# Designing an antibody Fv against a DUF4926 domain-containing protein

Target, a DUF4926 domain-containing protein from Oxalobacteraceae: MKFEQYDVVRLKGLHMQVRDHADEFNLRLPVAGDVATIVEVYSKPPGYVLECSDRTGITQWLIAFGPDDVELELVE

Starting Fv, numbered sequentially along each chain: VH: EVQLVQSGAEVKKPGESLRISCKGSGYTFTLYSLEWVRQMPGKGLEWMGDISLVLSDTNYSPSFQGHVTISADKSISTAYLQWSSLKASDTAMYYCARFKLRPGSVEQYWGQGTLVTVSS VL: DIVMTQTPLSLPVTPGEPASISCKSSQSLDYGDSDLSYLTWYLQKPGQSPQLLIYWASNRASGVPDRFSGSGSGTDFTLKISRVEAEDVGVYYCQNIKSGVKTFGQGTKLEIK

Computed backbone of the complex, before any changes:
């Protein structure tokens, strides 16, 4: 996997219908430009669980992505 | 288990500097924001500000902007609240807290508090 | 900043009787057109750190007795205790969590009379 657990990443692109993977409890859908953390890395199938929170500690979305579902870059 | 452990009580004089700490354990420090809350003796809770470890930035209540500095050292999972020059009116209990709200759940943890007494 | 105003500031209650605390915000705390509101309630018992009671205006936090209930939307919120018990003594706070400045209400001191 290109990224590791607890990496902070920015979503550069979405390559899937996110609605199909959104939890019914997510406040909004992911958009390009969102900054998220990798809370889990899994291998069956390969992928990442990402969490995007606002600065006040309110999770906007928490979604599992396959490695080809989303284009990510590491945030420094 | 998640814990926020704060540094011990302080007795200081006006004009002195002070830094108090809040160490997080039992969770991944860099995934969360940490906030500071003041409670003056016999008074209510006042939100002072926070630091987002994810976004690497701070935000302050207007009442505290320029009067305190919030910072963190990610390598030791510790947040700080700092004064360059204490005033008697800084006498208060100071809490750190970690808050995470999801649509169907909430997590909140508070430190035990740090009593700061500033007197001549 | 969103100003949070609580009433009453002091609330003497006979054990076993209901209690109601009002919290009003200077701006709407609604999340869009949803029924979710950016409002939390806390109880601070004597000598303790605050503890969360209610989130999203109406959801009880884990371990909070069902005699506590929250309601309201927009700018008007209410915390109710259906039957006050001695362990409920303390100061109750509402808090706005919509803005980047998470302001508290002044607090309501609940006392057994």
């Amino acid at each position: 996997m290109k990224f590791e657990q607890y990496d902070v990443v920015r979503l550069k692109g979405l390559h899937m219908q996110v609605r199909d993977h959104a939890d019914e409890f997510n406040l909004r859908l992911p958009v390009a430009g969102d900054v998220a953390t990798i809370v889990e890395v899994y291998s069956k199938p390969p992928g990442y669980v990402l969490e995007c929170s606002d600065r006040t500690g309110i999770t906007q979305w928490l979604i599992a992505f396959g490695p080809d579902d989303v284009e990510l870059e590491l945030v420094e | 288990e998640v814990q926020l452990v704060q540094s011990g009580a302080e007795v200081k004089k006006p004009g002195e500097s002070l830094r108090i700490s809040c160490k997080g354990s039992g969770y991944t420090f860099t995934l969360y924001s940490l906030e500071w809350v003041r409670q003056m003796p016999g008074k209510g809770l006042e939100w002072m500000g926070d630091i987002s470890l994810v976004l690497s930035d701070t935000n302050y209540s207007p009442s505290f902007q320029g009067h305190v500095t919030i910072s963190a050292d990610k390598s030791i999972s510790t947040a700080y609240l700092q004064w360059s020059s204490l005033k008697a009116s800084d006498t208060a209990m100071y809490y750190c807290a970690r808050f995470k709200l999801r649509p169907g759940s909430v997590e909140q943890y508070w430190g035990q508090g740090t009593l700061v007494t500033v007197s001549s | 900043d969103i100003v949070m105003t609580q009433t009453p500031l002091s609330l003497p209650v006979t054990p076993g009787e209901p209690a109601s605390i009002s919290c009003k915000s200077s701006q709407s705390l609604d999340y869009g057109d949803s029924d979710l509101s950016y409002l939390t309630w806390y109880l601070q018992k004597p000598g303790q750190s605050p503890q969360l009671l209610i989130y999203w205006a109406s959801n009880r936090a884990s371990g909070v007795p069902d005699r506590f209930s929250g309601s309201g939307s927009g700018t008007d919120f209410t915390l109710k205790i259906s039957r006050v018990e001695a362990e409920d003594v303390g100061v109750y706070y509402c808090q706005n969590i919509k803005s980047g400045v998470k302001t508290f209400g002044q607090g309501t001191k609940l006392e057994i009379k």

All structures and binding effects here were predicted by computation, and none was measured.

## CDR-H3 and CDR-L1

The first variant carried VH Q108I in CDR-H3, where the glutamine had no consistent contact with the target. This mutation was likely a wash for predicted binding. Isoleucine also stayed clear of the target, so its hydrophobic side chain presumably had nothing there to bury. The starting design remained the parent sequence, the best so far and the basis for the next variant.

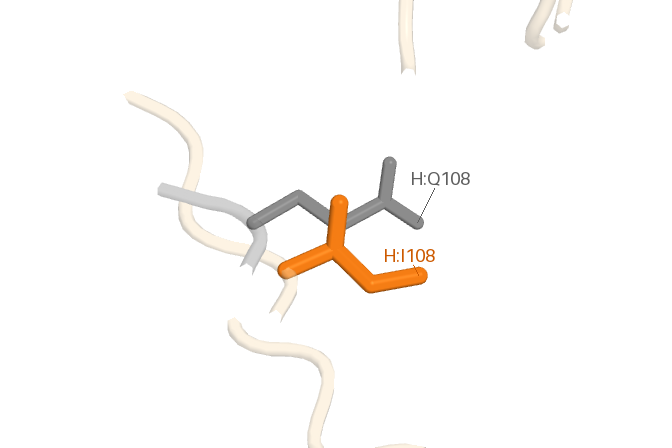
VH Q108I, with the old side chain in gray and the new one in orange; target residues, blue in the close-ups, are too distant to appear here. In every panel, a dashed line is a polar contact in that particular model; some don't hold up in repeat predictions, and the text doesn't count them.

VL Y31H changed a CDR-L1 tyrosine that lay against target L27 and hydrogen-bonded to its backbone. For this variant, binding was expected to be stronger than the parent's. Histidine kept both interactions, and elsewhere VH N59 came into contact with target R55. The smaller ring may have made the same hydrogen bond with an easier fit against the loop, although the local contacts did not reveal a cause. The mutation joined the parent sequence.

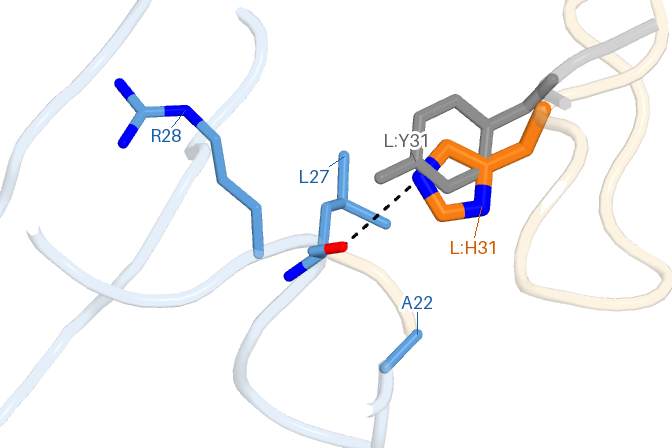
VL Y31H beside target A22, L27 and R28.

VH K100N replaced a CDR-H3 lysine that formed a salt bridge with target E51 and a hydrogen bond with target S53. Predicted affinity after the mutation stood below that of the parent. Asparagine lost both interactions and only grazed target G57, while VH P103 lost touch with target E24. A short, neutral amide probably could not replace the reach and positive charge that suited lysine to the glutamate. Lysine stayed.

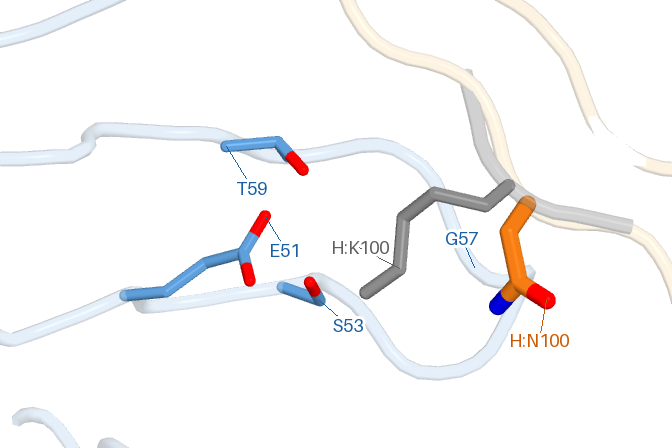
VH K100N with target E51, S53, G57 and T59.

## The target's strands and its R55–T59 loop

VH L31I altered a CDR-H1 leucine that rested on target Y6 and T37, both in strands. The mutation was likely an improvement in predicted binding. Isoleucine touched the same residues, though the salt bridge from VH D50 to target R55 disappeared. The contacts therefore did not explain the gain; one possibility is that a side chain branching closer to the backbone fitted this surface more snugly. VH L31I was carried forward.

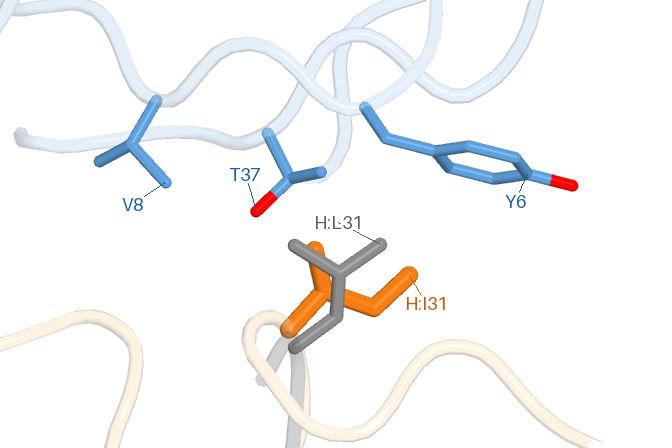
VH L31I with target Y6, V8 and T37.

In CDR-H2, VH L55R replaced a leucine that lay against target V35 and R55. Binding of this variant was expected to be weaker than the parent's. The new arginine hydrogen-bonded to the backbone of target S53 and touched target D54 and R55, and VH T58 gained a backbone hydrogen bond to target R55. However, the contact with V35 was gone. The polar additions apparently did not repay the lost hydrophobic packing, and a positive charge beside the target's arginine may have added a cost. Leucine was retained.

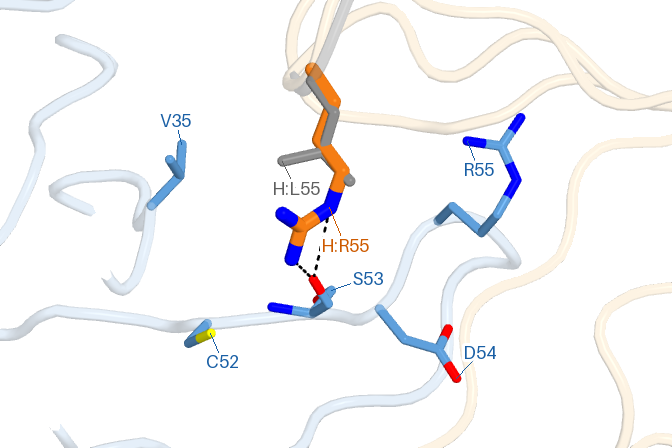
VH L55R among target V35, S53, D54 and R55.

VH S52Q lengthened a CDR-H2 serine that sat against target R55. Computed affinity came out below that of the parent. Glutamine only brushed R55, and VH L55 lost its contacts with target V35 and R55. The VH D50 salt bridge to R55 returned and VH D57 gained a backbone hydrogen bond to it, but these evidently did not compensate. The larger side chain probably disturbed the fit of the loop around the arginine, and the mutation was dropped.

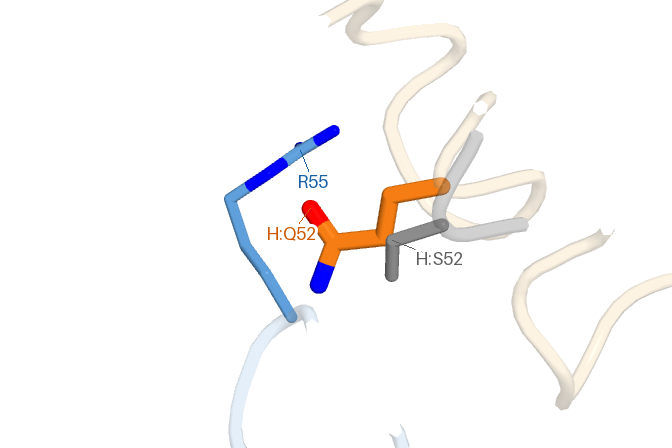
VH S52Q next to target R55.

VH L101I changed a CDR-H3 leucine whose side chain pressed against target I58 and whose backbone hydrogen-bonded to the backbones of target G57 and T59. The mutation was likely a setback for predicted binding. Isoleucine preserved all of these interactions, and the VH D50 salt bridge to target R55 reappeared, so the contacts left the decline unexplained. Leucine's shape may simply have suited I58 better. The same swap had helped at VH 31, a reminder that these isomers are not interchangeable. The parent sequence kept L101.

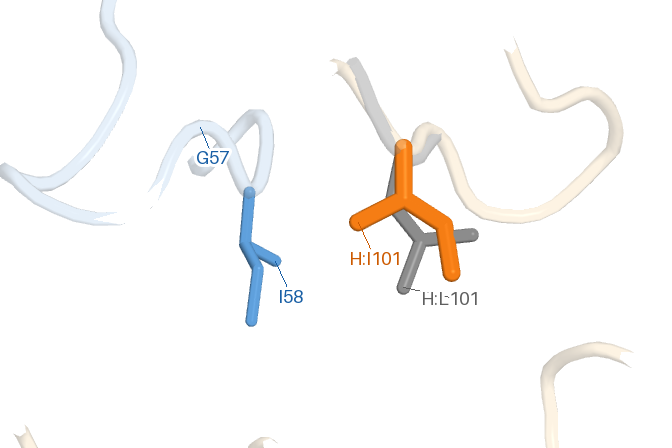
VH L101I with target G57 and I58.

VH I31H returned to CDR-H1, where isoleucine lay on target Y6 and T37. For this variant, we expected weaker binding than for the parent. Histidine touched both residues and added a hydrogen bond to the backbone of Y6. A flat, polar ring perhaps suited this patch less well than a compact aliphatic group, and any new hydrogen bond must also repay the cost of displacing water. Isoleucine remained.

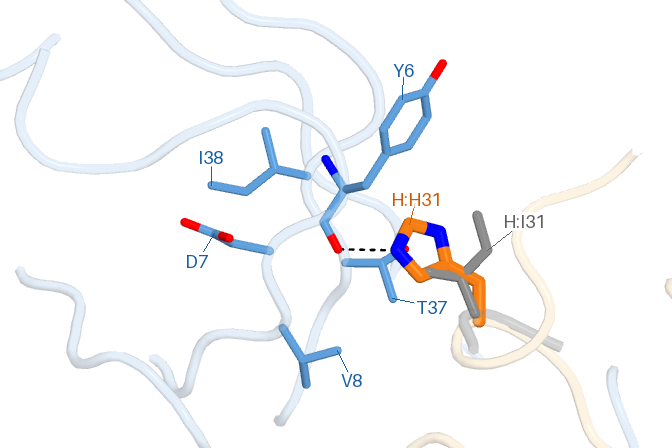
VH I31H near target Y6, D7, V8, T37 and I38.

## The target's E24–L27 loop and the surroundings of R55

VH P103V replaced a CDR-H3 proline that touched target F25 and L27. Predicted affinity after the mutation stood above that of the parent. Valine kept those contacts and also reached target N26. Elsewhere, target R55 regained its salt bridge with VH D50 and acquired a backbone hydrogen bond from VH T58. Removing the proline ring may have let CDR-H3 settle more closely while keeping a hydrophobic side chain against F25 and L27. This variant became the parent sequence.

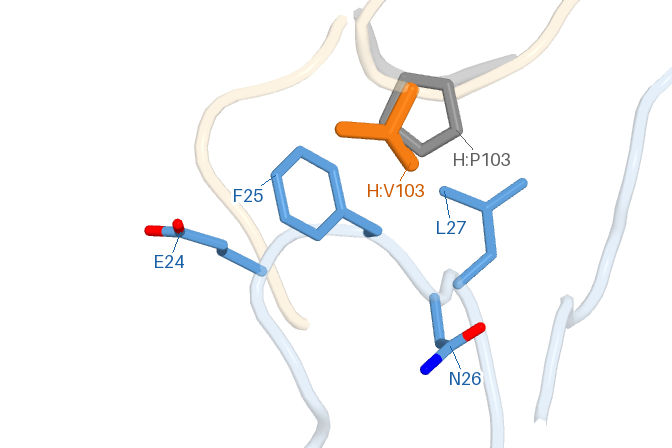
VH P103V along target E24, F25, N26 and L27.

VH L55I changed the branching of the CDR-H2 leucine that spanned target V35 and R55. It was likely a setback for modelled binding. Isoleucine held on to V35 but lost R55, which also lost its bonds with VH D50 and T58. Arginine at this position had given up V35 instead, suggesting that leucine's advantage lay in reaching both residues at once. Leucine again stayed.

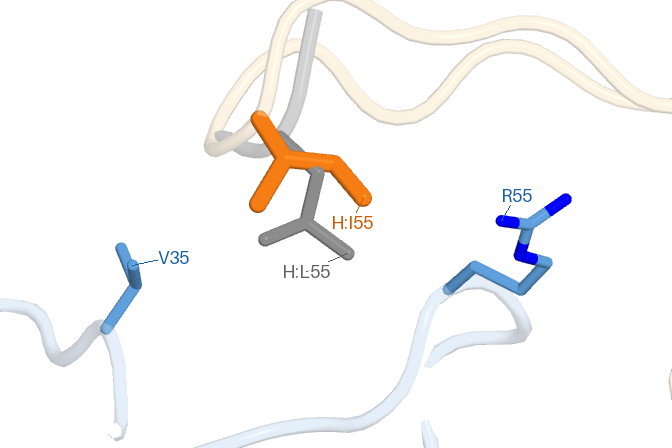
VH L55I with target V35 and R55.

VL G100E added an acidic side chain in CDR-L3, where glycine had made only glancing contact with target T56. Binding was expected to be on par with the parent's. Glutamate lay against target R55 without forming a salt bridge, and the VH T58 backbone hydrogen bond to R55 was lost. These changes may have offset each other; placing opposite charges close together did not guarantee a gain. The mutation was not kept.

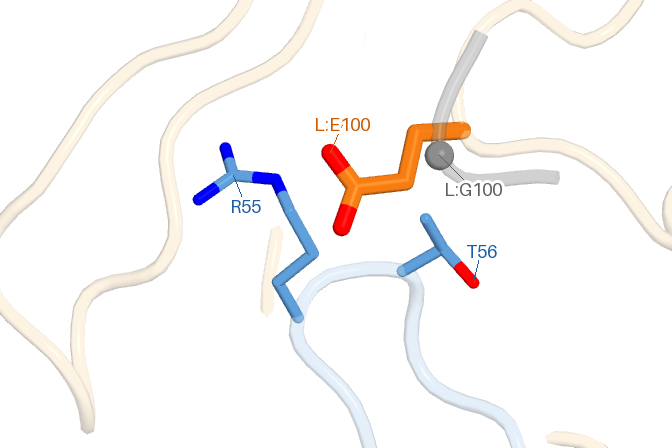
VL G100E near target R55 and T56.

VH N59Q added a methylene group to a CDR-H2 asparagine that touched target R55. Predicted affinity stood level with that of the parent. Glutamine maintained the contact, while the VH D50 salt bridge to R55 dropped out. The position apparently had room for either amide, and the parent sequence was unchanged.

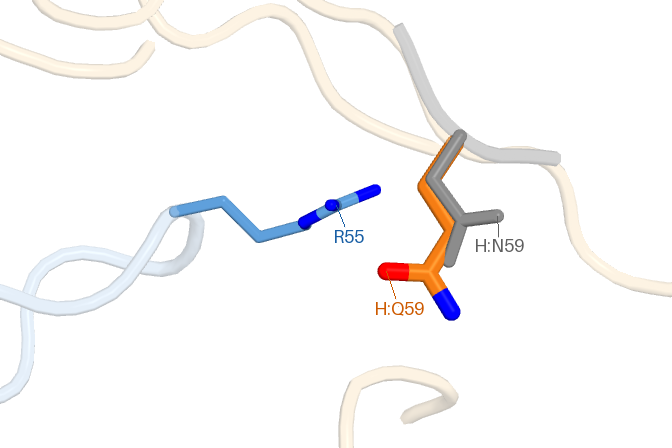
VH N59Q beside target R55.

VL S99A removed the hydroxyl from a CDR-L3 serine that had no lasting contact with the target. The mutation was likely a wash for computed binding. Alanine did not engage the target either, which probably explains the tolerance. VH V103 gained a contact with target E24, and the VH D50 salt bridge was again absent. That bridge came and went among variants with differing outcomes, making it a poor guide on its own. Serine was retained.

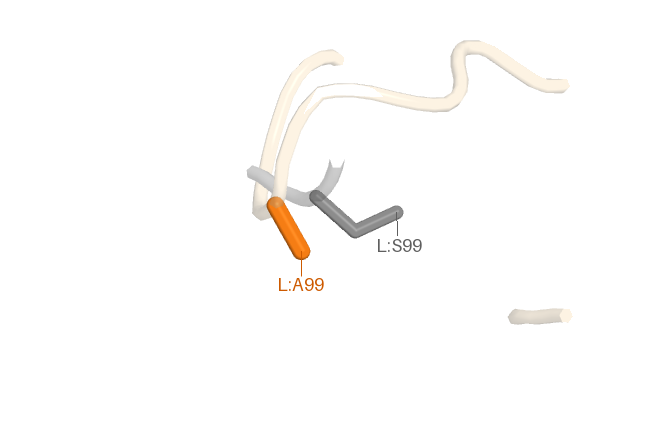
VL S99A, with no target residue near enough to be drawn.

## Facing target I58 and R55

VH L101G removed the side chain that lay against target I58, at the position whose backbone paired with target G57 and T59. For this variant, binding was expected to be far weaker than the parent's. The complex could not be modelled with confidence, so no new contacts could be assigned. Glycine can still form backbone hydrogen bonds, but it offers no hydrophobic cover for I58 and may have made the loop too flexible to hold the pairing. The mutation was rejected.

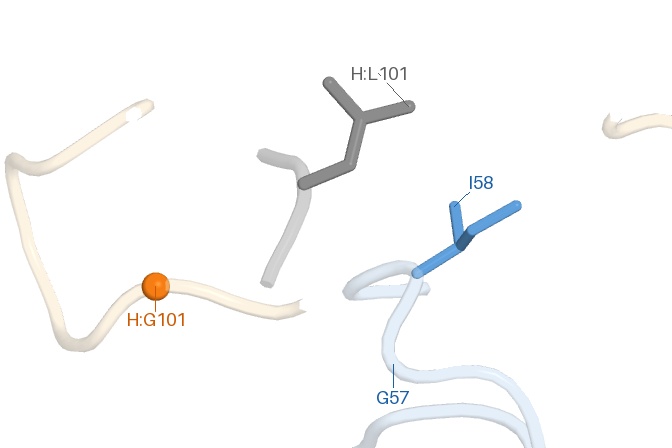
VH L101G laid onto the parent's pose, with target G57 and I58.

VH L101S put a small, polar residue in place of the same leucine beside target I58. Predicted affinity fell far below that of the parent, and again no reliable binding arrangement emerged. Since serine is less flexible than glycine, flexibility alone seemed an insufficient explanation. The results at this position suggested that hydrophobic bulk was essential and that leucine's shape refined the fit. L101 stayed.

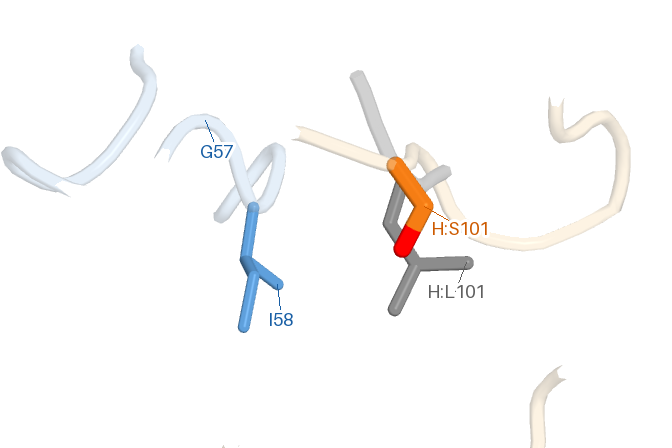
VH L101S superimposed on the parent's pose, near target G57 and I58.

VH S52D introduced a negative charge at the CDR-H2 serine adjoining target R55. The mutation was likely a setback for predicted binding. Aspartate touched R55 but made no salt bridge, and R55 lost both its contact with VH L55 and its backbone hydrogen bond with VH T58. Glutamine here had also dislodged VH L55, so limited space was a plausible shared cause. Repulsion from VH D50 and D57 may have added to it. Serine was kept.

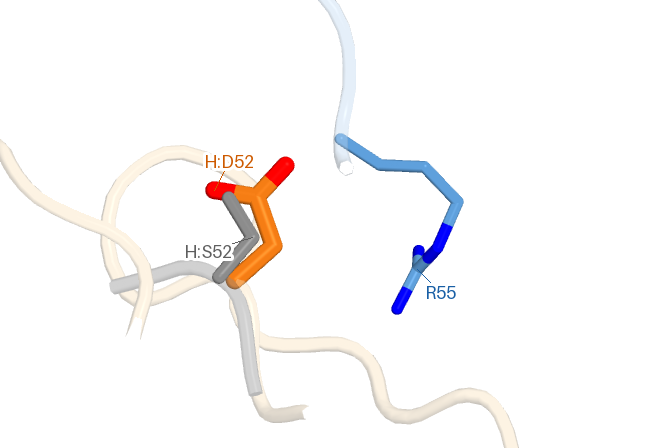
VH S52D against target R55.

## The resulting interface

The best design combined VL Y31H, VH L31I and VH P103V. It was predicted to bind far better than the starting Fv, with moderate confidence in the modelled interface.

Final sequence: VH: EVQLVQSGAEVKKPGESLRISCKGSGYTFTIYSLEWVRQMPGKGLEWMGDISLVLSDTNYSPSFQGHVTISADKSISTAYLQWSSLKASDTAMYYCARFKLRVGSVEQYWGQGTLVTVSS VL: DIVMTQTPLSLPVTPGEPASISCKSSQSLDHGDSDLSYLTWYLQKPGQSPQLLIYWASNRASGVPDRFSGSGSGTDFTLKISRVEAEDVGVYYCQNIKSGVKTFGQGTKLEIK

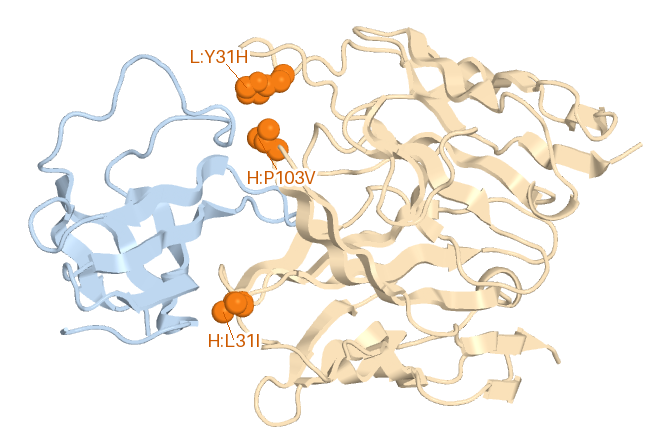
The final complex, with the target in pale blue, the Fv in pale orange and the side chains that differ from the start as orange spheres.

The predictions favored a binder that gripped the target's R55–T59 loop. Leucine at VH 101, the most sensitive position tested, covered target I58 while its backbone paired with target G57 and T59. VL Y38, W56 and I97 also surrounded I58. Target E51 was best met by a long, positive side chain at VH 100, accompanied by VH R102. Around target R55, the models favored a small serine at VH 52 and a leucine at VH 55 that also reached target V35. VH D50 and D57 supplied negative charge, though these, like VH R102 and the VL residues around I58, were never varied.

Beyond that loop, the preferred residues were isoleucine at VH 31 against target Y6 and T37, valine at VH 103 along target F25–L27, and histidine at VL 31 against target L27 and its backbone. The predictions argued against shrinking or rebranching VH L101, replacing VH L55, enlarging VH S52, neutralizing VH K100, and trading aliphatic packing for an extra hydrogen bond. The mutations tried at VH 59, VH 108, VL 99 and VL 100 offered no predicted advantage.